# Nanobody changes at the interface with a Salmonella DUF2622 protein

The target was a DUF2622 domain-containing protein from Salmonella enterica.

Target sequence: MAKYIVRVELHGADDPEPYEVLHKFMLKYGFLKSLPVDGGDYPLPTAEYYIEHDSFDEISFYAHSSASVATAGIRMGFEILFSELKSVTLETTPPSPPQTIRC

Starting nanobody, numbered sequentially along the chain: QVQLVESGGGLVQAGGSLRLSCAASGSPKRIMDMGWYRQAPGKQREVVATSLPRGLTYYADSVKGRFTISRDNDKNTVDLQMNNLKPEDTADYYCRAMVRRSGKQYYDYWGQGTQVTVSS

Computed backbone of the complex, before any changes:
């Protein structure tokens, strides 16, 4: 099972609604807004998601479907970046300390 | 080439029910998402409900519990059962299908729309 960080950017209006729809769909497909580690979850930077999955083709579709559903009615563009992880360290401004995610 | 035809719209009193139907022609094997959007006068088109692969469904919060989406992959149809209709459900309703072409190419197809009017 491979691990991914997925960043989604929706172009166009400053209205928060398209991102709210995106978030609901990403969650429906099993994406997380945080990195799960022992002792808790660490929030990801804005517009980034985490998933573990056996098929890149499926997660690529899931992210595309989510962004497409969120933007299709208003004809906004979007971009999606997929990063497959070997290891990851998340650093945030206080109060979360930096931590390496154990895979 | 995919064509979508909606039916079932009309005028109904608040608290009533309607069933919308959408049929896709052109026999595409790779219809991924199939669902319903709506647009009220002066507003942007918004998602109402979508049937996703592997039997997953999505509903906008404003319709959850009142609307039910169903899909027949053999007939390439998607239906929307709308119960307990409210005046705020008044809109043009559009069927959308997202079709996967070769590789990671995805195309949106839209129907012409069907009007739903809910009177007080």
């Amino acid at each position: 099972m491979a691990k991914y960080i997925v960043r989604v950017e929706l172009h166009g209006a400053d209205d928060p609604e398209p991102y709210e729809v995106l978030h609901k769909f990403m969650l429906k497909y099993g994406f997380l807004k945080s990195l799960p580690v022992d002792g808790g979850d660490y929030p990801l930077p804005t517009a980034e998601y985490y998933i573990e999955h056996d098929s890149f083709d499926e997660i690529s579709f899931y992210a595309h479907s989510s962004a497409s559903v969120a933007t299709a009615g208003i004809r906004m563009g979007f971009e999606i970046l997929f990063s497959e992880l070997k290891s990851v360290t998340l650093e945030t401004t206080p109060p979360s300390p930096p931590q390496t995610i154990r895979c | 080439q995919v064509q979508l035809v909606e039916s079932g719209g009309g005028l109904v009193q608040a608290g009533g029910s309607l069933r919308l139907s959408c049929a896709a022609s052109g026999s595409p094997k790779r219809i991924m998402d199939m669902g319903w959007y709506r647009q009220a006068p002066g507003k942007q088109r918004e998602v109402v409900a979508t049937s996703l692969p592997r039997g997953l469904t999505y509903y906008a919060d404003s319709v959850k519990g009142r609307f039910t989406i169903s899909r027949d992959n053999d007939k390439n149809t998607v239906d929307l059962q709308m119960n307990n209709l409210k005046p705020e459900d008044t809109a043009d309703y559009y069927c959308r299908a997202m079709v996967r072409r070769s590789g990671k190419q995805y195309y949106d197809y839209w129907g012409q729309g069907t009007q739903v009017t809910v009177s007080s």

All structures and binding outcomes described here were predicted by computer, and none was measured.

## CDR2 and CDR3 against the target's helices

The first variant applied L56R to the starting nanobody, the initial template. L56, in CDR2, rested against target Y29. The change was predicted to be deleterious. Arginine only grazed target K28, Y29 and Y62, and framework Y37 lost its hydrogen bond to the backbone of target V69. A charged side chain probably covered the tyrosine ring less well than leucine.

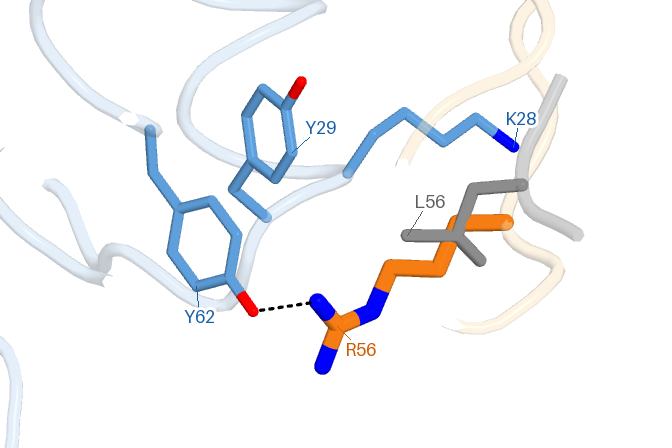
Close-up of L56R with target K28, Y29 and Y62, showing the old side chain in gray, the new one in orange and the target's residues in blue. In every panel, a dashed line is a polar contact in that particular model; some don't hold up in repeat predictions, and the text doesn't count them.

R54F in CDR2 was paired with R96N in CDR3. R54 formed a salt bridge with target E58, while R96 hydrogen-bonded to target S68 and touched A72. The predicted effect was strongly negative, and the nanobody could not be placed reliably. Losing the arginines' long polar reach may have mattered, but neither change was tested alone.

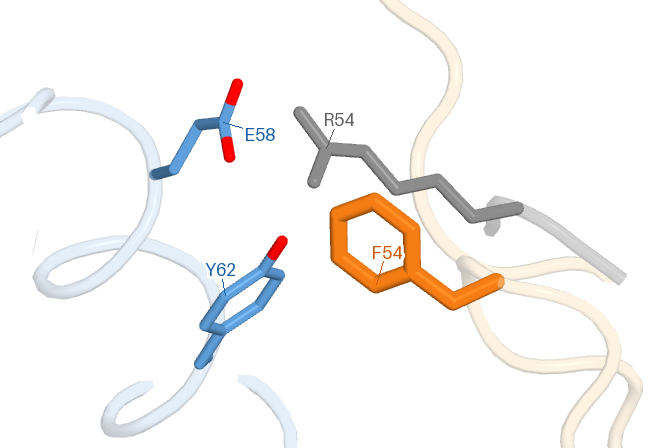
R54F shown with target E58 and Y62.

Another variant combined two CDR2 changes, L52N and Y58R. L52 lay against target F25 and Y29, and Y58 against target K24 and F25. The modelled interface deteriorated sharply, leaving no trustworthy binding arrangement. Together the changes put polar groups over the target's F25 ring, and the arginine may also have been repelled by target K24.

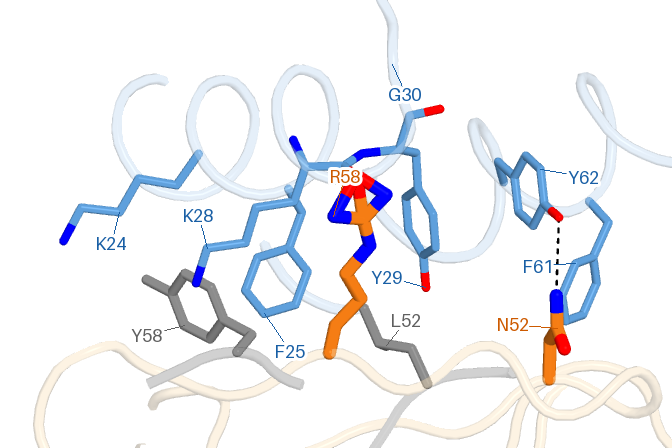
Y58R and L52N among target residues including K24, F25, K28 and Y29.

L52Y offered an aromatic ring in place of the leucine touching target F25 and Y29. Its predicted effect was negative. Tyrosine kept both partners, but binder Y37, V47 and R96 lost contacts with target G73, V21 and A72, respectively. The larger side chain may have shifted the nanobody on the surface.

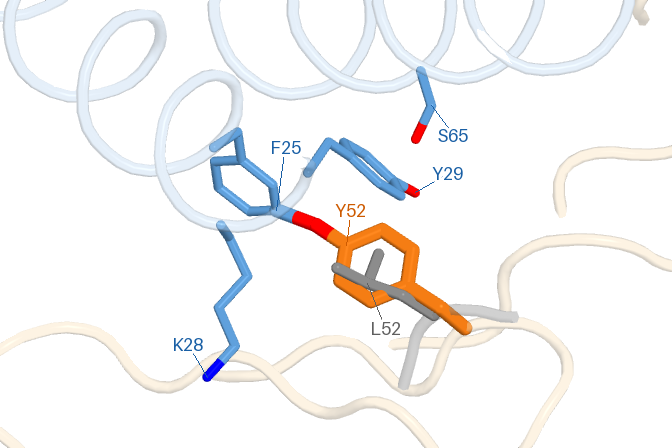
L52Y beside target F25, K28, Y29 and S65.

Two CDR3 changes, R96L and K104Q, replaced the arginine that met target S68 and A72 and a lysine that brushed target F56 and S60. The pair was predicted to be highly deleterious, and no dependable complex emerged. Both variants lacking R96 had now fared badly, which suggested a role for it, although each carried a second change.

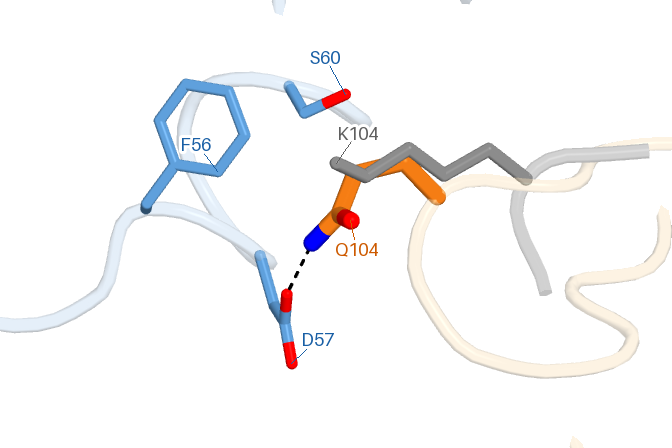
K104Q near target F56, D57 and S60.

## CDR1 and the loops around it

Y58H put a smaller ring in place of the CDR2 tyrosine lying against target K24 and F25. The modelled interface improved, and this variant became the template. Histidine kept target F25 and reached V21 and V69. In CDR1, R30 gained a salt bridge to target D57 and contact with F61, while framework Y37, Q44 and R45 lost interactions. The compact ring seemed to let the nanobody settle differently, relying more on its loops.

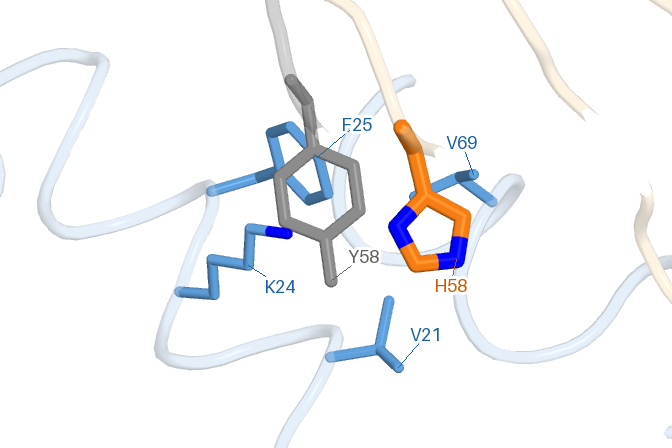
Y58H with target V21, K24, F25 and V69.

M32L altered a CDR1 methionine that, in the new template, sat against target F61, H64 and S65. The change was predicted to be beneficial and was carried forward. Leucine touched the same residues, while neighbouring binder D33 moved its hydrogen bond from target S65 to S68 and gained contact with V69. A branched, less flexible side chain may have suited this spot, though leucine's own contacts did not explain the gain.

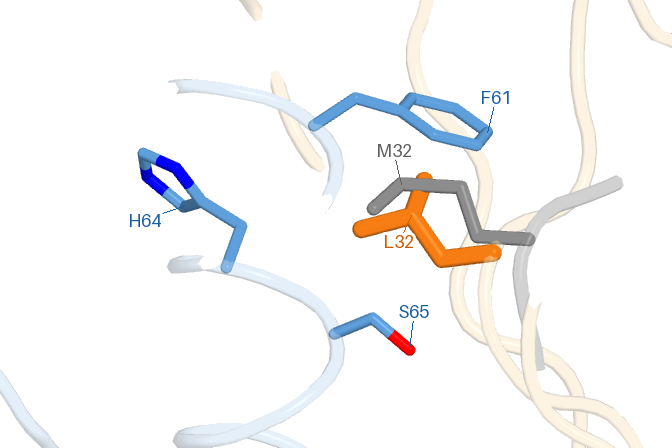
M32L against target F61, H64 and S65.

L56E introduced a negative charge where the template's leucine covered target F25, K28 and Y29. The predicted effect was strongly negative. Glutamate remained beside target K28 and Y29 but formed no salt bridge and lost F25. Nearby, binder P53 lost its backbone hydrogen bond to target Y29 and its packing against Y29 and Y62. With either charge disfavoured at position 56, hydrophobic cover appeared to be what this patch needed.

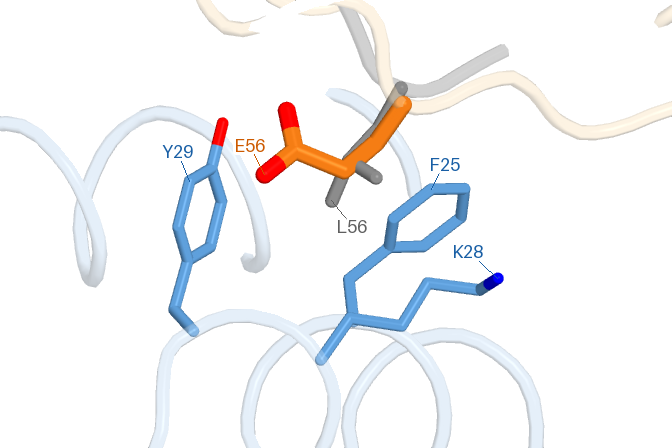
L56E beside target F25, K28 and Y29.

D33N in CDR1 came together with G103P in CDR3. D33 hydrogen-bonded to target S68 and touched V69, whereas G103 had no consistent partner. The pair was predicted to be beneficial, and both changes entered the template. N33 hydrogen-bonded to the side chain and backbone of target S65, P103 lightly brushed target D57, and binder R96 gave up its bond to target S68. Asparagine can donate a hydrogen bond to a backbone carbonyl, which aspartate normally cannot, and proline may have stiffened CDR3. Their contributions could not be separated.

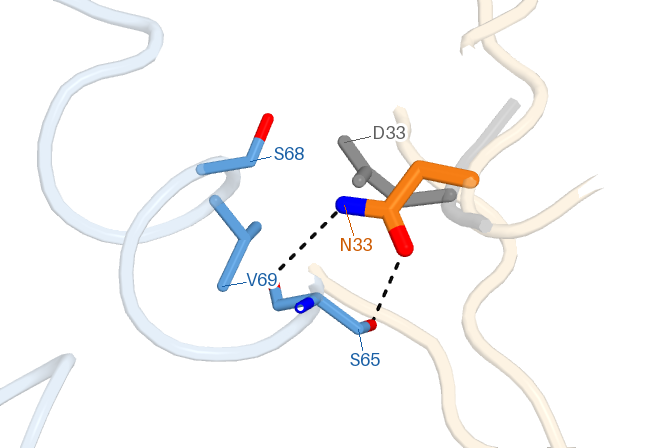
D33N with target S65, S68 and V69.

## Around target V69 and F61

T50W greatly enlarged a CDR2 residue that touched target V69. The change was predicted to be neutral, so the template kept threonine. Tryptophan contacted target V69 and A72, and binder Y37 gained a hydrogen bond to the backbone of target A72. There was apparently room for bulk here, but the added contacts brought no clear advantage.

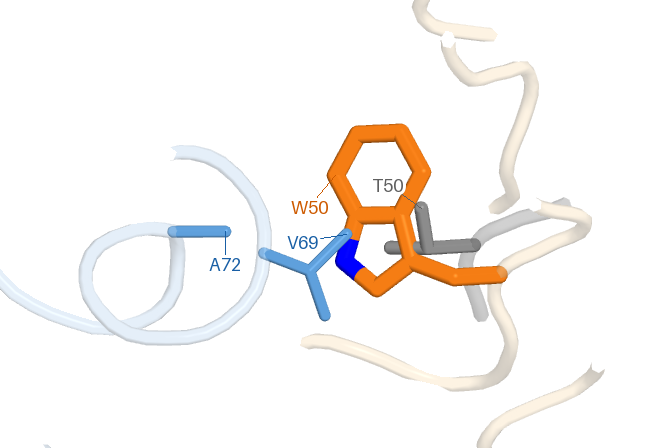
T50W next to target V69 and A72.

L52V shortened the leucine that now lay against target F25 and V69. The modelled interface deteriorated. Valine retained both partners, and binder R54 even gained a hydrogen bond to target Y62, so the contacts alone did not account for the result. Since the larger tyrosine had also been unfavourable, the site may have required leucine's particular size and shape.

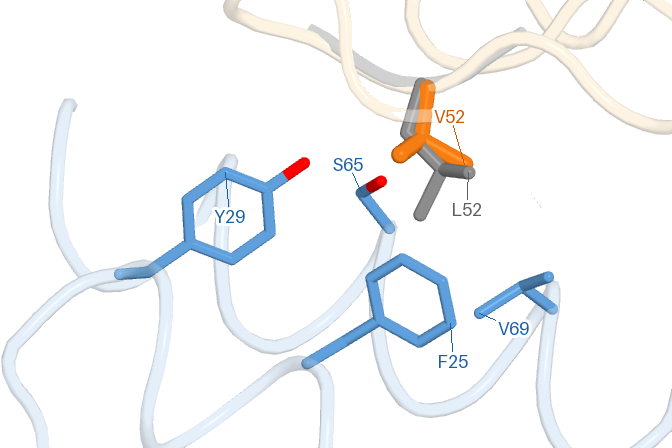
L52V with target F25, Y29, S65 and V69.

R100N replaced a CDR3 arginine that touched target F61 and held target D57 through a salt bridge and a backbone hydrogen bond. The predicted effect was negligible, and the template stayed as it was. Asparagine kept only the F61 contact, but binder P103 closed in on target D57, and binder Y106 gained packing and a backbone hydrogen bond with target F61. These neighbours may have compensated for the missing salt bridge.

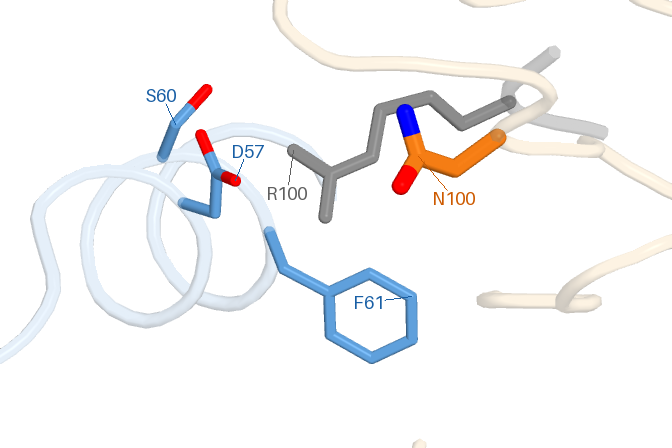
R100N near target D57, S60 and F61.

L32K and R100S were then combined. L32 contacted target F61, H64 and S65, and R100 engaged target D57 and F61. This variant was predicted to be severely deleterious. Each new residue touched only target F61, a partner that binder R30 and P53 both lost. Because R100N had been tolerated, the charged lysine in a hydrophobic spot was the likelier cause, although serine need not behave like asparagine.

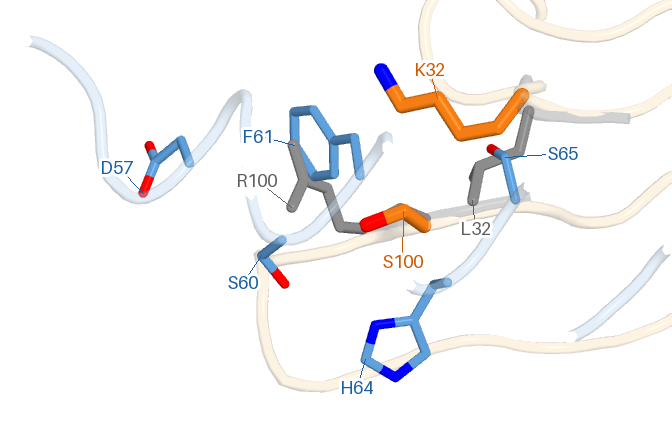
L32K and R100S with target D57, S60, F61, H64 and S65.

## Target F25 and the edge of CDR1

L52F exchanged the leucine against target F25 and V69 for a nonpolar ring. The modelled interface deteriorated greatly, and the nanobody's position became uncertain. Hydrophobicity alone was evidently not enough, perhaps because the rigid ring could not fit the space leucine occupied.

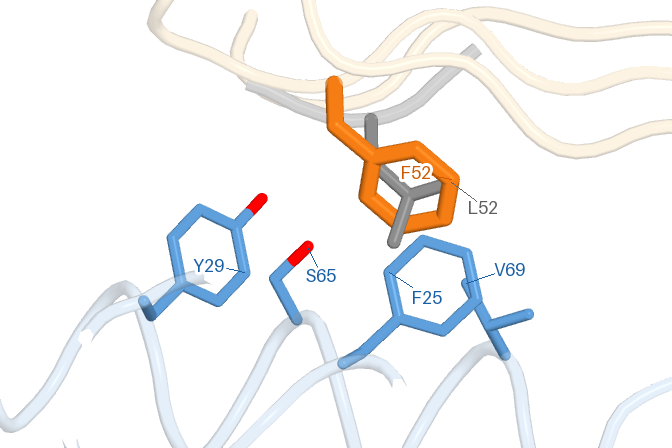
L52F among target F25, Y29, S65 and V69.

L52Y was tried again, this time on the current template, where leucine met target F25 and V69. The predicted effect was strongly negative, and no reliable placement was found. The penalty exceeded that on the starting nanobody, suggesting that the remodelled interface had less room for a ring.

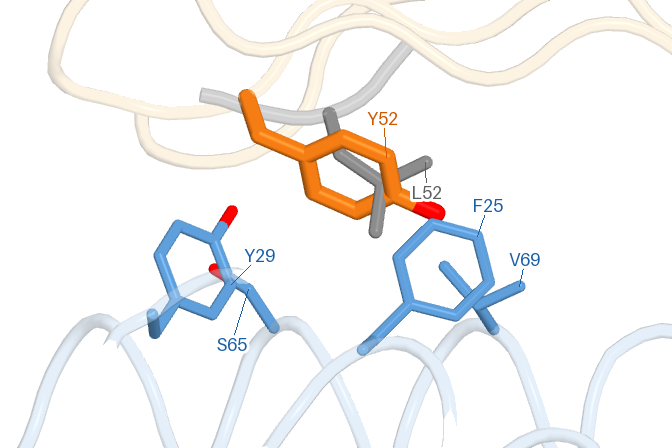
L52Y among target F25, Y29, S65 and V69.

R30I in CDR1 was paired with H58Y, which restored the original CDR2 tyrosine. R30 leaned on target F61, and H58 touched target V21, F25 and V69. The combination was predicted to be deleterious. Tyrosine kept histidine's partners, but isoleucine found no lasting contact, and binder L32 lost target H64 and S65. A loosened CDR1 could explain this, as could the preference for histidine seen with Y58H.

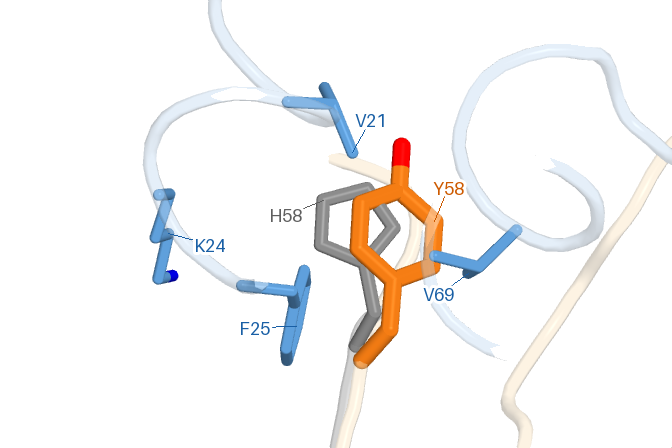
H58Y with target V21, K24, F25 and V69.

## The resulting interface

The best design carried M32L, D33N, Y58H and G103P. It was predicted to be far better than the starting nanobody, and its interface was modelled with confidence.

Final sequence: QVQLVESGGGLVQAGGSLRLSCAASGSPKRILNMGWYRQAPGKQREVVATSLPRGLTHYADSVKGRFTISRDNDKNTVDLQMNNLKPEDTADYYCRAMVRRSPKQYYDYWGQGTQVTVSS

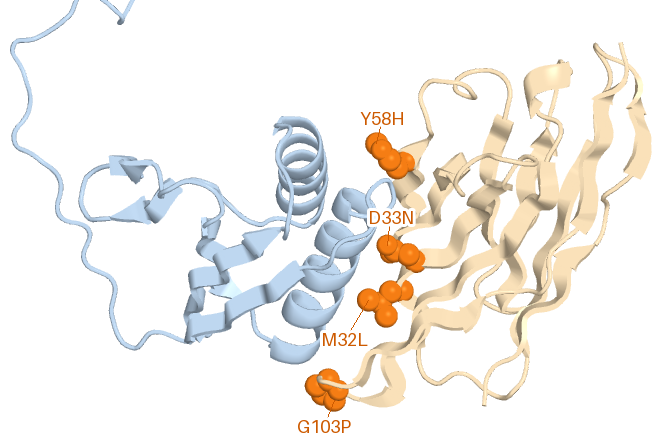
The whole final complex, with the target in pale blue, the binder in pale orange and the side chains that differ from the start as orange spheres.

The predictions favoured a binder that covered two neighbouring helical patches with closely fitted side chains. On the patch formed by target V21, F25, Y29 and V69, they favoured leucine at binder positions 52 and 56 and a compact histidine at 58, with binder P53 bonding to target Y29 through its backbone. On the patch formed by target F61, H64 and S65, they favoured leucine at binder position 32. Beside it, a hydrogen-bonding asparagine at 33 was favoured, though only tested together with proline at 103.

Binder position 50 tolerated tryptophan and position 100 tolerated asparagine, so neither extra bulk near target V69 nor the salt bridge to target D57 appeared decisive. The predictions argued against aromatic rings or the shorter valine at binder position 52, and against either charge at 56. Less certainly, since the evidence came from paired changes, they also argued against placing a positive charge at 32 or 58 and against removing the arginines at 30, 54 and 96.